Mutating an antibody Fv against TonB

The target is the energy transducer TonB from Mailhella: MEKAEKGRESEVLAVLLQAVEKHKRYPRQGRRSGAEGTCTLMVQVGGDGRVVSCTLAKVSGRSVLDAAAKRLGEKLVGLDVGSSGALKVLIPVHYRLTDR

The starting antibody Fv, numbered sequentially along each chain, is: VH: QVQLVESGGGVVRPGRSLRLSCAASGFTFRYYEMNWVRQAPGKGLEWVAYISYDSGMTYYRDSVKGRFTISRDDSKNTLYLQMNSLRTEDTAVYYCARQTLGLSSGLNPILALDVWGLGTTVTVSS VL: DIVMTQSPLSLSVTPGEPASISCRSSQSLDESNGFTFLDWYLQKPGHSPQLLIYLVSNRFSGVPDRFSGSGSGTEYTLKISRVEAEDVGVYYCMQIGPDTYTFGQGTKLEIK

Predicted structure:
């Protein structure tokens, strides 16, 4: 049980981080204004292993990036992360101008 | 099982450089944010630098910006701190610290420094 | 940057008696969704720091229930209901901001 939870932790993180990278879009206005920073999303996973909500837990201090992270979070709702029970996860979303 | 081990400390004169390493084991290093924290002799803890899991973001305390560079090599499970233009004020024990992503089964998530190394000592003196 | 101010800076306690350590931030640490990223660390003599409390009031794995945290806004408190010899060391609060992390100065706990 404990070993299985460790393996699931890695797998859950991989699914979530991959989904973040897949859906992340640098907001056009943020890129033009030179906005960079980190937002943190709180991902709530239900008992069936699917994301039930994803909200902004920490702001970046740049409203255009915060809004982009919130929109990203909305795209994660319903994602199957493969967990056997409910979870809460804090996931960073990084916006750096050298990224695509 | 989960372990962080720092190395690369030493005694150097002001203006010189050192590179610290932190070897990680017992966890999937590439999924975790990492930090350096230092402690001058007889003083309190002082956060130095942060690097995101994907190396996309780095943050530094103001007093080290432009002189220190945090980096990571996920293929070697190793965190680095390149310290250039060292000053006597940089004399400290330097700790490597893991920042958890806050996975929690039904509990509130953690965003804290949950694993610390033993530290490596940097002495900058003339 | 947010300044974290601890008081007292030093505390001497008779074994079995309670202890209370305060941490004040220069601005509110509360986040919009109800999270407050304020942690407490203990550094025992000769050891690396260890996490005690996260999100103001949650004990980290293995931390005895005699430790409790509370607070909101700019005022935070760590309490030890009955101090034991193993509790000696320096206690630090820490805040996690958007691009900087800040420790308090530390509070040294000694046994009288």
């Amino acid at each position: 049980m404990e070993k299985a939870e460790k393996g699931r932790e890695s797998e859950v993180l991989a699914v979530l981080l991959q989904a973040v990278e897949k859906h992340k879009r640098y907001p056009r206005q943020g890129r033009r204004s030179g906005a960079e920073g980190t937002c943190t999303l709180m991902v709530q996973v239900g008992g069936d292993g699917r994301v039930v909500s994803c909200t902004l837990a920490k702001v970046s201090g740049r409203s255009v990036l915060d809004a982009a992270a919130k929109r990203l979070g909305e795209k994660l709702v319903g994602l199957d992360v493969g967990s056997s029970g409910a979870l809460k996860v804090l996931i960073p979303v990084h916006y750096r101008l050298t990224d695509r | 099982q989960v372990q962080l081990v720092e190395s690369g400390g030493g005694v150097v004169r002001p203006g010189r450089s050192l590179r610290l390493s932190c070897a990680a084991s017992g966890f999937t290093f590439r999924y975790y944010e990492m930090n350096w924290v230092r402690q001058a002799p007889g003083k309190g803890l002082e956060w130095v630098a942060y690097i995101s899991y994907d190396s996309g973001m780095t943050y530094y305390r103001d007093s080290v910006k432009g002189r220190f560079t945090i980096s990571r090599d996920d293929s070697k499970n190793t965190l680095y701190l390149q310290m250039n233009s060292l000053r006597t004020e940089d004399t400290a024990v330097y700790y490597c610290a893991r920042q958890t992503l806050g996975l929690s089964s039904g509990l509130n998530p953690i965003l804290a420094l949950d694993v610390w190394g033993l530290g490596t000592t940097v002495t900058v003196s003339s | 940057d947010i300044v974290m101010t601890q008081s007292p800076l030093s505390l001497s306690v008779t074994p079995g008696e309670p202890a209370s350590i305060s941490c004040r931030s220069s601005q509110s640490l509360d986040e919009s969704n109800g999270f407050t990223f304020l942690d407490w660390y203990l550094q025992k003599p000769g050891h690396s720091p260890q996490l005690l409390i996260y999100l103001v009031s949650n004990r980290f794995s293995g931390v005895p229930d005699r430790f409790s945290g509370s607070g909101s806004g700019t005022e935070y408190t760590l309490k030890i209901s009955r101090v034991e010899a193993e509790d000696v060391g320096v206690y630090y609060c820490m805040q996690i901001g958007p691009d900087t992390y800040t420790f308090g100065q530390g509070t040294k706990l000694e046994i009288k």

Every structure described here, and every gain, loss or tie, is a computed estimate rather than a measurement.

We begin with heavy-chain Met57Ser/Leu111Val, which is predicted to bind more weakly than the starting design. Before the mutations, Met57 in CDR-H2 lies against the target's Gly37, His94 and Arg96, while Leu111 in CDR-H3 rests on the target's Leu90. Both replacements are shorter, so lost packing is a reasonable guess. The variant has no reliable placement on TonB, however, and we cannot separate the two effects.

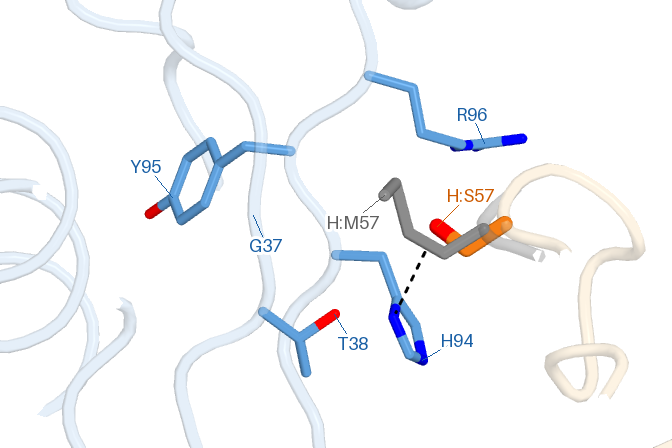
Heavy-chain Met57Ser, with the old side chain in gray, the new one in orange, and target residues including Gly37, His94 and Arg96 in blue. The close-ups each come from a single predicted structure, whose polar contacts are dashed; the text follows the consensus of the predictions, so the two can differ.

Heavy-chain Gly56Glu/Ile110Pro comes out far behind the starting design in the prediction. Gly56 in CDR-H2 hydrogen bonds through its backbone to the target's Arg96, and Ile110 in CDR-H3 only grazes the target's Leu90. A glutamate near an arginine sounds attractive, but the model settles on no convincing complex. Proline restricts the backbone and could distort CDR-H3, though either mutation might be responsible.

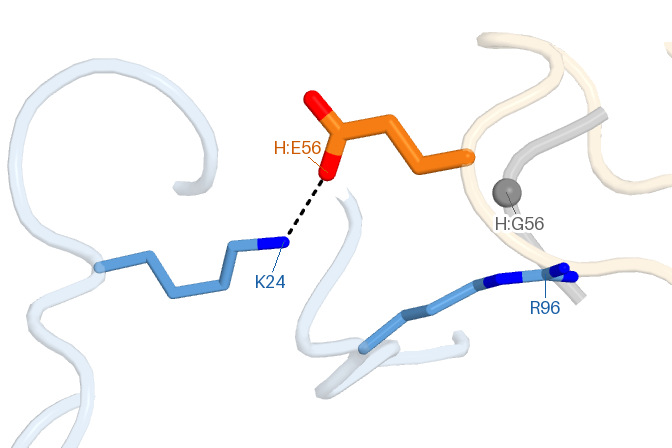
Heavy-chain Gly56Glu, with the target's Lys24 and Arg96.

Now take heavy-chain Met57Ser alone, which ranks about level with the starting design. Serine still touches the target's His94 but no longer reaches Gly37 or Arg96. Its neighbours adjust: heavy-chain Tyr50 now packs against His94 and hydrogen bonds to it, while heavy-chain Tyr53 trades packing on the target's Pro92 for Glu21. These gains may offset the losses. The tie also suggests that Leu111Val, alone or in combination, caused the earlier setback. We keep the starting design.

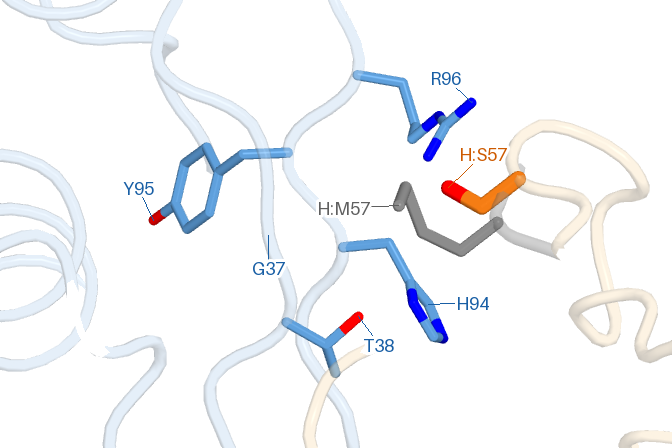
Heavy-chain Met57Ser beside the target's Gly37, Thr38, His94, Tyr95 and Arg96.

With heavy-chain Tyr53Phe, predicted binding is essentially unchanged. This CDR-H2 tyrosine sets its ring against the target's Leu17, Pro92 and His94, and hydrogen bonds to Glu21. Phenylalanine preserves the packing and gives up the hydrogen bond. The ring therefore seems to matter more than the hydroxyl, perhaps because water can satisfy the glutamate equally well. The mutation is not carried forward.

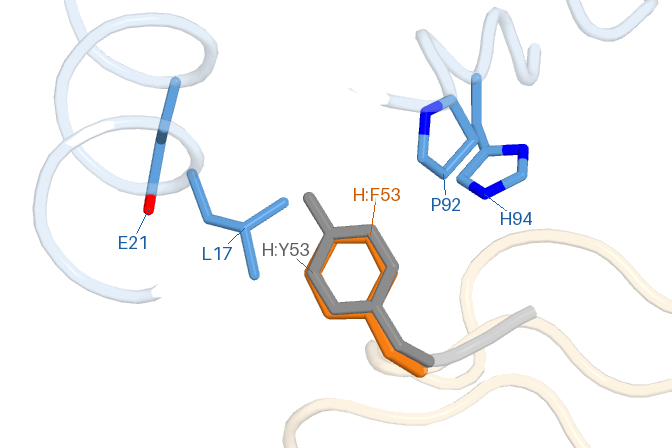
Heavy-chain Tyr53Phe among the target's Leu17, Glu21, Pro92 and His94.

One position along, heavy-chain Asp54Asn is predicted to bind more tightly than the starting design. The aspartate puts a negative charge close to the target's Glu21, which is also negative. Asparagine is similar in size but neutral, and only brushes Glu21 and His94, so relief of repulsion is the likely explanation. In CDR-H1, heavy-chain Tyr32 also gains a hydrogen bond to the target's Glu9 and contact with Leu13. This variant becomes the best design so far.

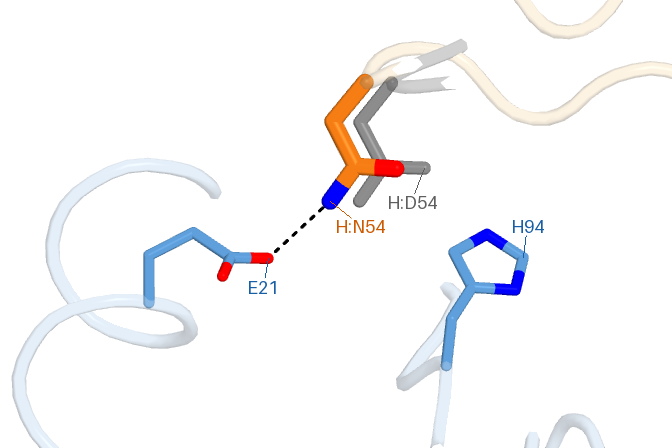
Heavy-chain Asp54Asn near the target's Glu21 and His94.

On that background, heavy-chain Thr28Ile/Glu33Lys is expected to be a much weaker binder. Both positions are in CDR-H1. In the best design so far, Thr28 hardly reaches the target's Ser10, whereas Glu33 sits against the target's Pro92 and hydrogen bonds to His94. Reversing the charge of the more engaged residue is the natural suspect. That remains an inference, since the mutations come together and yield no dependable structure of the complex.

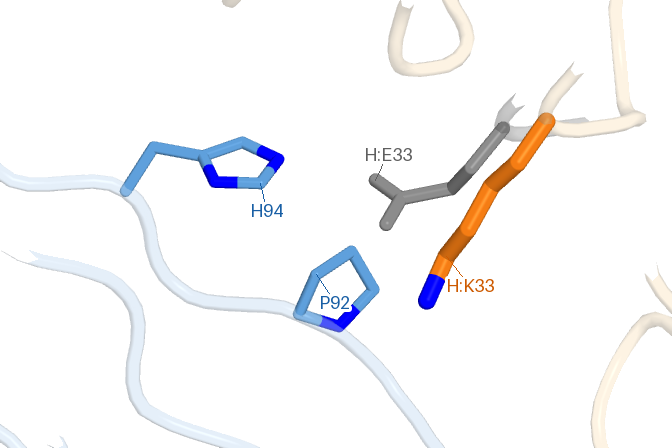
Heavy-chain Glu33Lys, with the target's Pro92 and His94.

Heavy-chain Met57Leu ranks far lower than the best design so far. Methionine spans the target's Gly37, His94 and Arg96, and with leucine the model cannot place the antibody with any certainty. Both residues are hydrophobic, and the small, polar serine was tolerated in the starting design, so greasiness alone does not explain this. Possibly the branched leucine fits poorly in a space that a flexible methionine can thread through.

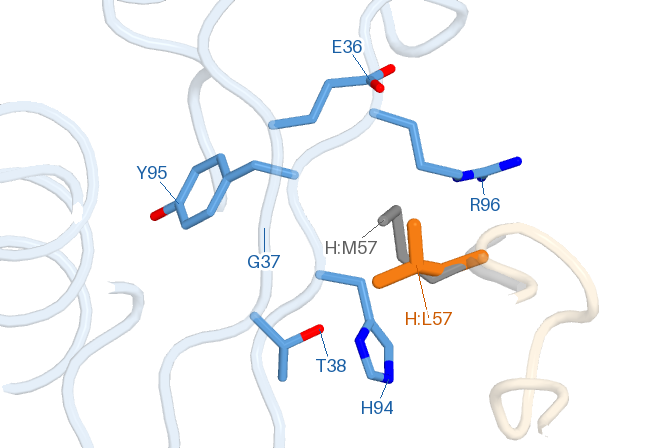
Heavy-chain Met57Leu beside target residues including Glu36, Gly37, His94 and Arg96.

Moving to CDR-H3, heavy-chain Pro109Tyr is less likely to bind, by the model. Proline rests on Lys88 and Leu90 in a target strand. Tyrosine keeps those contacts and adds the target's Val89, while heavy-chain Tyr32 loses its packing against the target's Leu13. The local contacts do not explain the decline. Proline may help hold the loop in shape, or the large ring may shift the antibody enough to cost contact elsewhere.

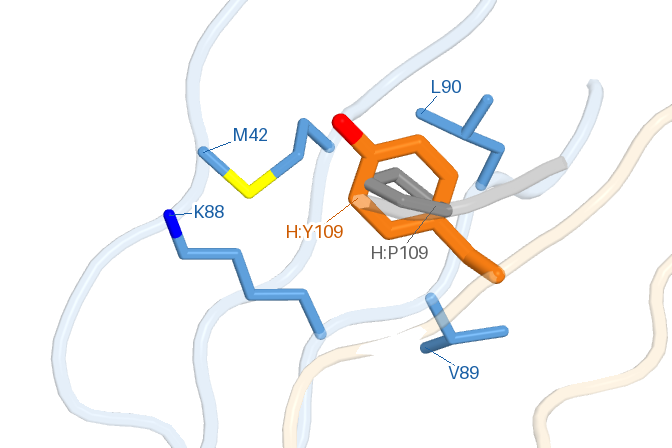
Heavy-chain Pro109Tyr, with the target's Met42, Lys88, Val89 and Leu90.

The variant heavy-chain Leu107Gly/light-chain Ser32Pro comes out ahead in the prediction. Leu107 in CDR-H3 only skims the target's Lys88, and glycine makes no lasting contact. In CDR-L1, Ser32 has no steady partner, but proline settles against the target's Val59. Heavy-chain Tyr32 loses its hydrogen bond to the target's Glu9. The new nonpolar contact, perhaps with a stiffer light-chain loop, could explain the gain, but the glycine may contribute too. Both mutations join Asp54Asn in the best design so far.

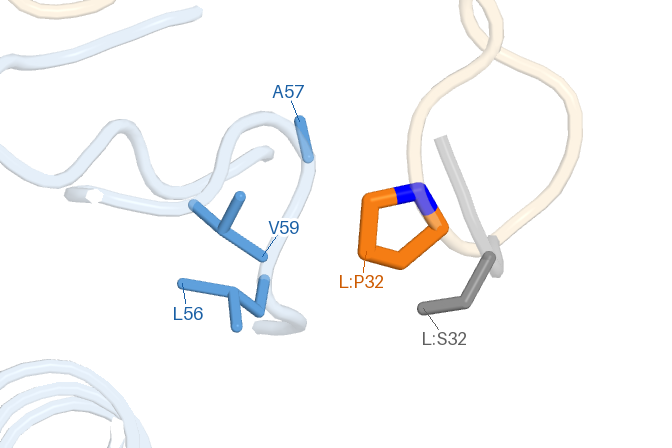
Light-chain Ser32Pro near the target's Leu56, Ala57 and Val59.

Back in CDR-H2, heavy-chain Gly56Ser is expected to give a stronger binder. Serine makes the same backbone hydrogen bond to the target's Arg96 that glycine does, so the contacts offer no explanation. Because serine allows the backbone less freedom, it may steady the loop. We also learn that this position can accept a side chain, which Gly56Glu/Ile110Pro had left open. Ser56 is carried forward.

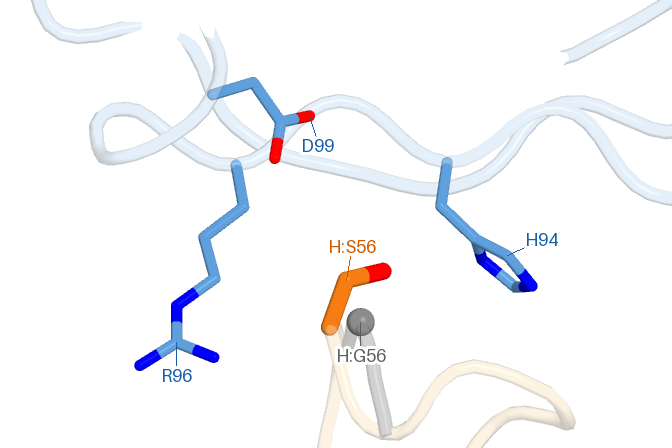
Heavy-chain Gly56Ser, with the target's His94, Arg96 and Asp99.

Heavy-chain Met57Ser/Leu101Pro is predicted to bind far more weakly than this updated design. Met57 covers the target's Gly37, His94 and Arg96, and Leu101 in CDR-H3 leans on the target's Pro92. In the starting complex, Leu101 also made a backbone-to-backbone hydrogen bond with the target's Leu90. Proline has no amide hydrogen and may be a poor fit so close to a strand. With no trustworthy bound structure, and Met57 changed too, this is tentative.

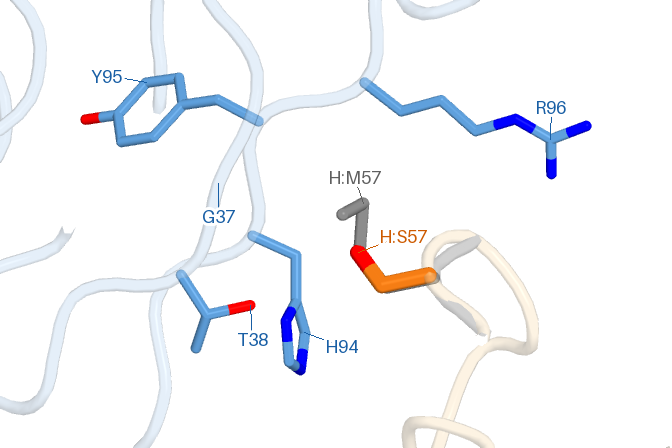
Heavy-chain Met57Ser, with the variant laid onto the earlier design's pose beside the target's Gly37, His94 and Arg96.

Light-chain Phe35Ala ranks lower than the best design so far. The CDR-L1 phenylalanine covers the target's Met42 and Ala57, whereas alanine makes only glancing contact with Ala57. Heavy-chain Pro109 picks up contact with Met42, and heavy-chain Tyr53 loses its packing against the target's His94. It appears that this nonpolar patch needs more cover than a methyl group can supply.

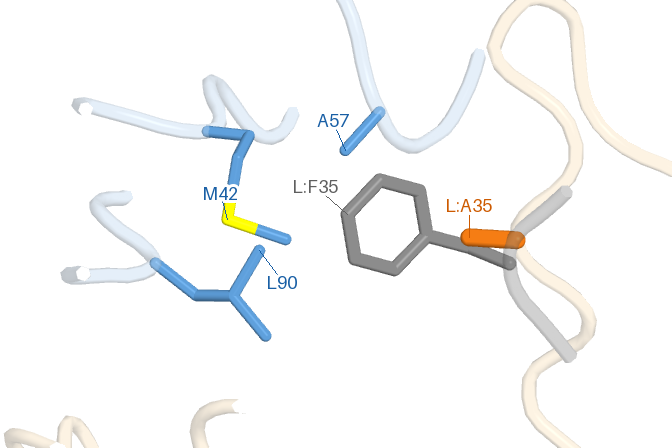
Light-chain Phe35Ala beside the target's Met42, Ala57 and Leu90.

Heavy-chain Met57Ser/light-chain Val56Ala comes out behind in the prediction. The light-chain position, in CDR-L2, has no persistent target contact with either side chain. Ser57 loses the target's Gly37 but still touches His94 and Arg96, and both it and heavy-chain Tyr50 hydrogen bond to His94. Meanwhile, heavy-chain Tyr53 comes away from His94, and heavy-chain Ser56 loses its backbone bond to Arg96. These changes point toward CDR-H2, although an indirect light-chain effect is possible.

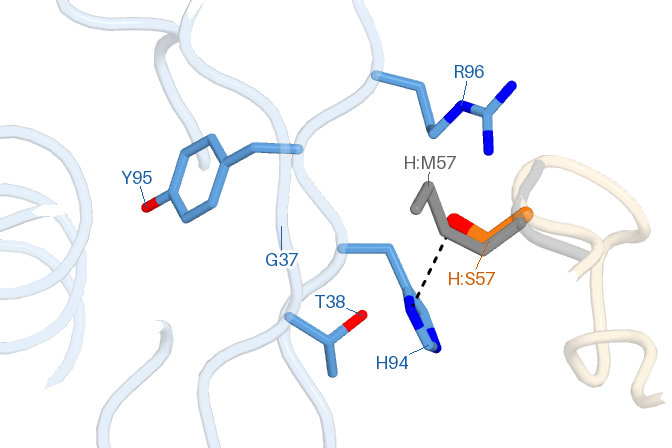
Heavy-chain Met57Ser, with target residues including Gly37, His94 and Arg96.

By the model, heavy-chain Met57Ser/Leu111Phe is much less likely to bind. Ser57 again gives up the target's Gly37, keeps His94 and Arg96, and adds a hydrogen bond to His94. Leu111 only lightly touches the target's Lys58 and Leu90, while phenylalanine packs against Leu90, and heavy-chain Pro109 gains the target's Met42. Nothing in these contacts accounts for so large a drop. The bulkier ring might strain the arrangement of CDR-H3.

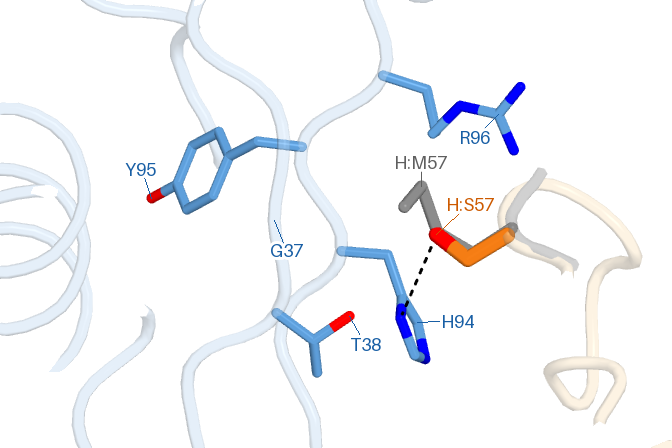
Heavy-chain Met57Ser near the target's Gly37, Thr38, His94, Tyr95 and Arg96.

Heavy-chain Glu33Ser ranks far lower than the best design so far. Glutamate lies against the target's Pro92 and hydrogen bonds to His94. Serine maintains no contact with the target, and the antibody docks in a different way. This single mutation suggests that Glu33 helps fix the binding orientation, and it strengthens our suspicion of Glu33Lys. Both reach and the ability to accept a hydrogen bond probably matter here.

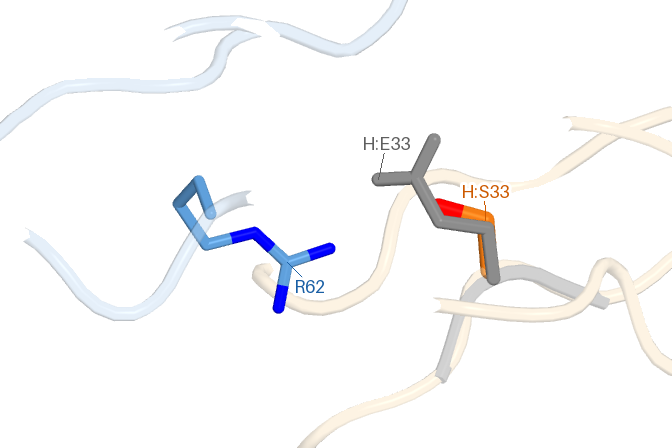
Heavy-chain Glu33Ser, with the old binder laid onto the new pose and the target's Arg62 drawn.

Heavy-chain Met57Ser alone, now made on the best design so far, is predicted to bind more weakly. As before, serine retains only the target's His94, heavy-chain Tyr50 engages that histidine, and heavy-chain Tyr53 trades the target's Pro92 for Glu21. This time, heavy-chain Ser52 and Tyr53 also lose their packing on His94, which may explain why a once neutral mutation now has a cost. The decline is smaller than when Leu101Pro or Leu111Phe accompanies it, suggesting that each of those adds harm.

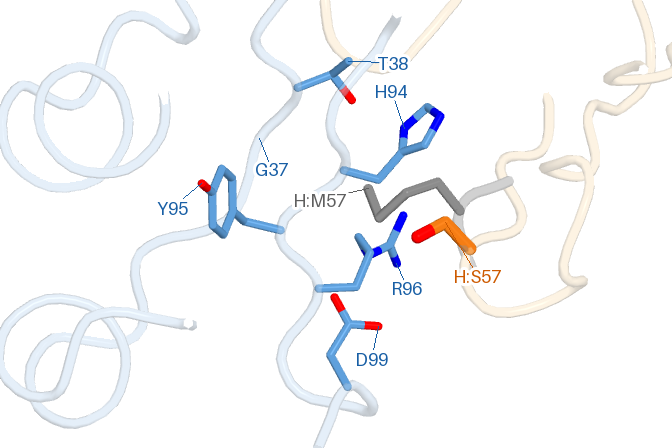
Heavy-chain Met57Ser beside target residues including Gly37, His94, Arg96 and Asp99.

The best design overall carries heavy-chain Asp54Asn/Gly56Ser/Leu107Gly and light-chain Ser32Pro. It ranks far higher than the starting design, and its interface is predicted with confidence.

Its sequence is: VH: QVQLVESGGGVVRPGRSLRLSCAASGFTFRYYEMNWVRQAPGKGLEWVAYISYNSSMTYYRDSVKGRFTISRDDSKNTLYLQMNSLRTEDTAVYYCARQTLGLSSGGNPILALDVWGLGTTVTVSS VL: DIVMTQSPLSLSVTPGEPASISCRSSQSLDEPNGFTFLDWYLQKPGHSPQLLIYLVSNRFSGVPDRFSGSGSGTEYTLKISRVEAEDVGVYYCMQIGPDTYTFGQGTKLEIK

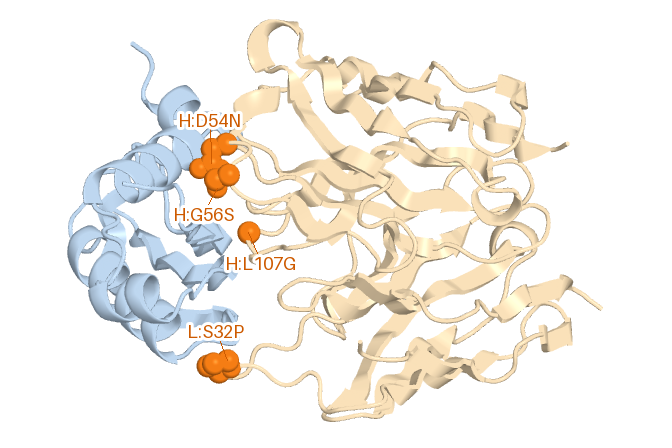
The whole final complex, with the target in pale blue, the binder in pale orange, and the side chains that differ from the start as orange spheres.

So what does this target want from a binder? Around its Pro92, His94 and Arg96, the predictions favor a hydrogen-bonding glutamate at heavy-chain 33, an aromatic ring at heavy-chain 53 and a flexible methionine at heavy-chain 57. They prefer neutral asparagine to aspartate at heavy-chain 54, near the target's Glu21, and serine to glycine at heavy-chain 56.

Along the target strand from Lys88 to Pro92, they favor keeping heavy-chain Pro109 and probably the leucines at heavy-chain 101 and 111. The target's Met42 and Ala57 appear to want a large nonpolar side chain such as light-chain Phe35. Light-chain Pro32 against the target's Val59 is favored together with heavy-chain Gly107, though their separate contributions are unknown.

The predictions argue against placing a negative charge beside the target's Glu21, shrinking heavy-chain Glu33 or light-chain Phe35, and treating leucine as a stand-in for heavy-chain Met57. They also counsel caution with new prolines or aromatic rings in CDR-H3, since every variant that introduces one ranks lower, even when it adds contact with the target.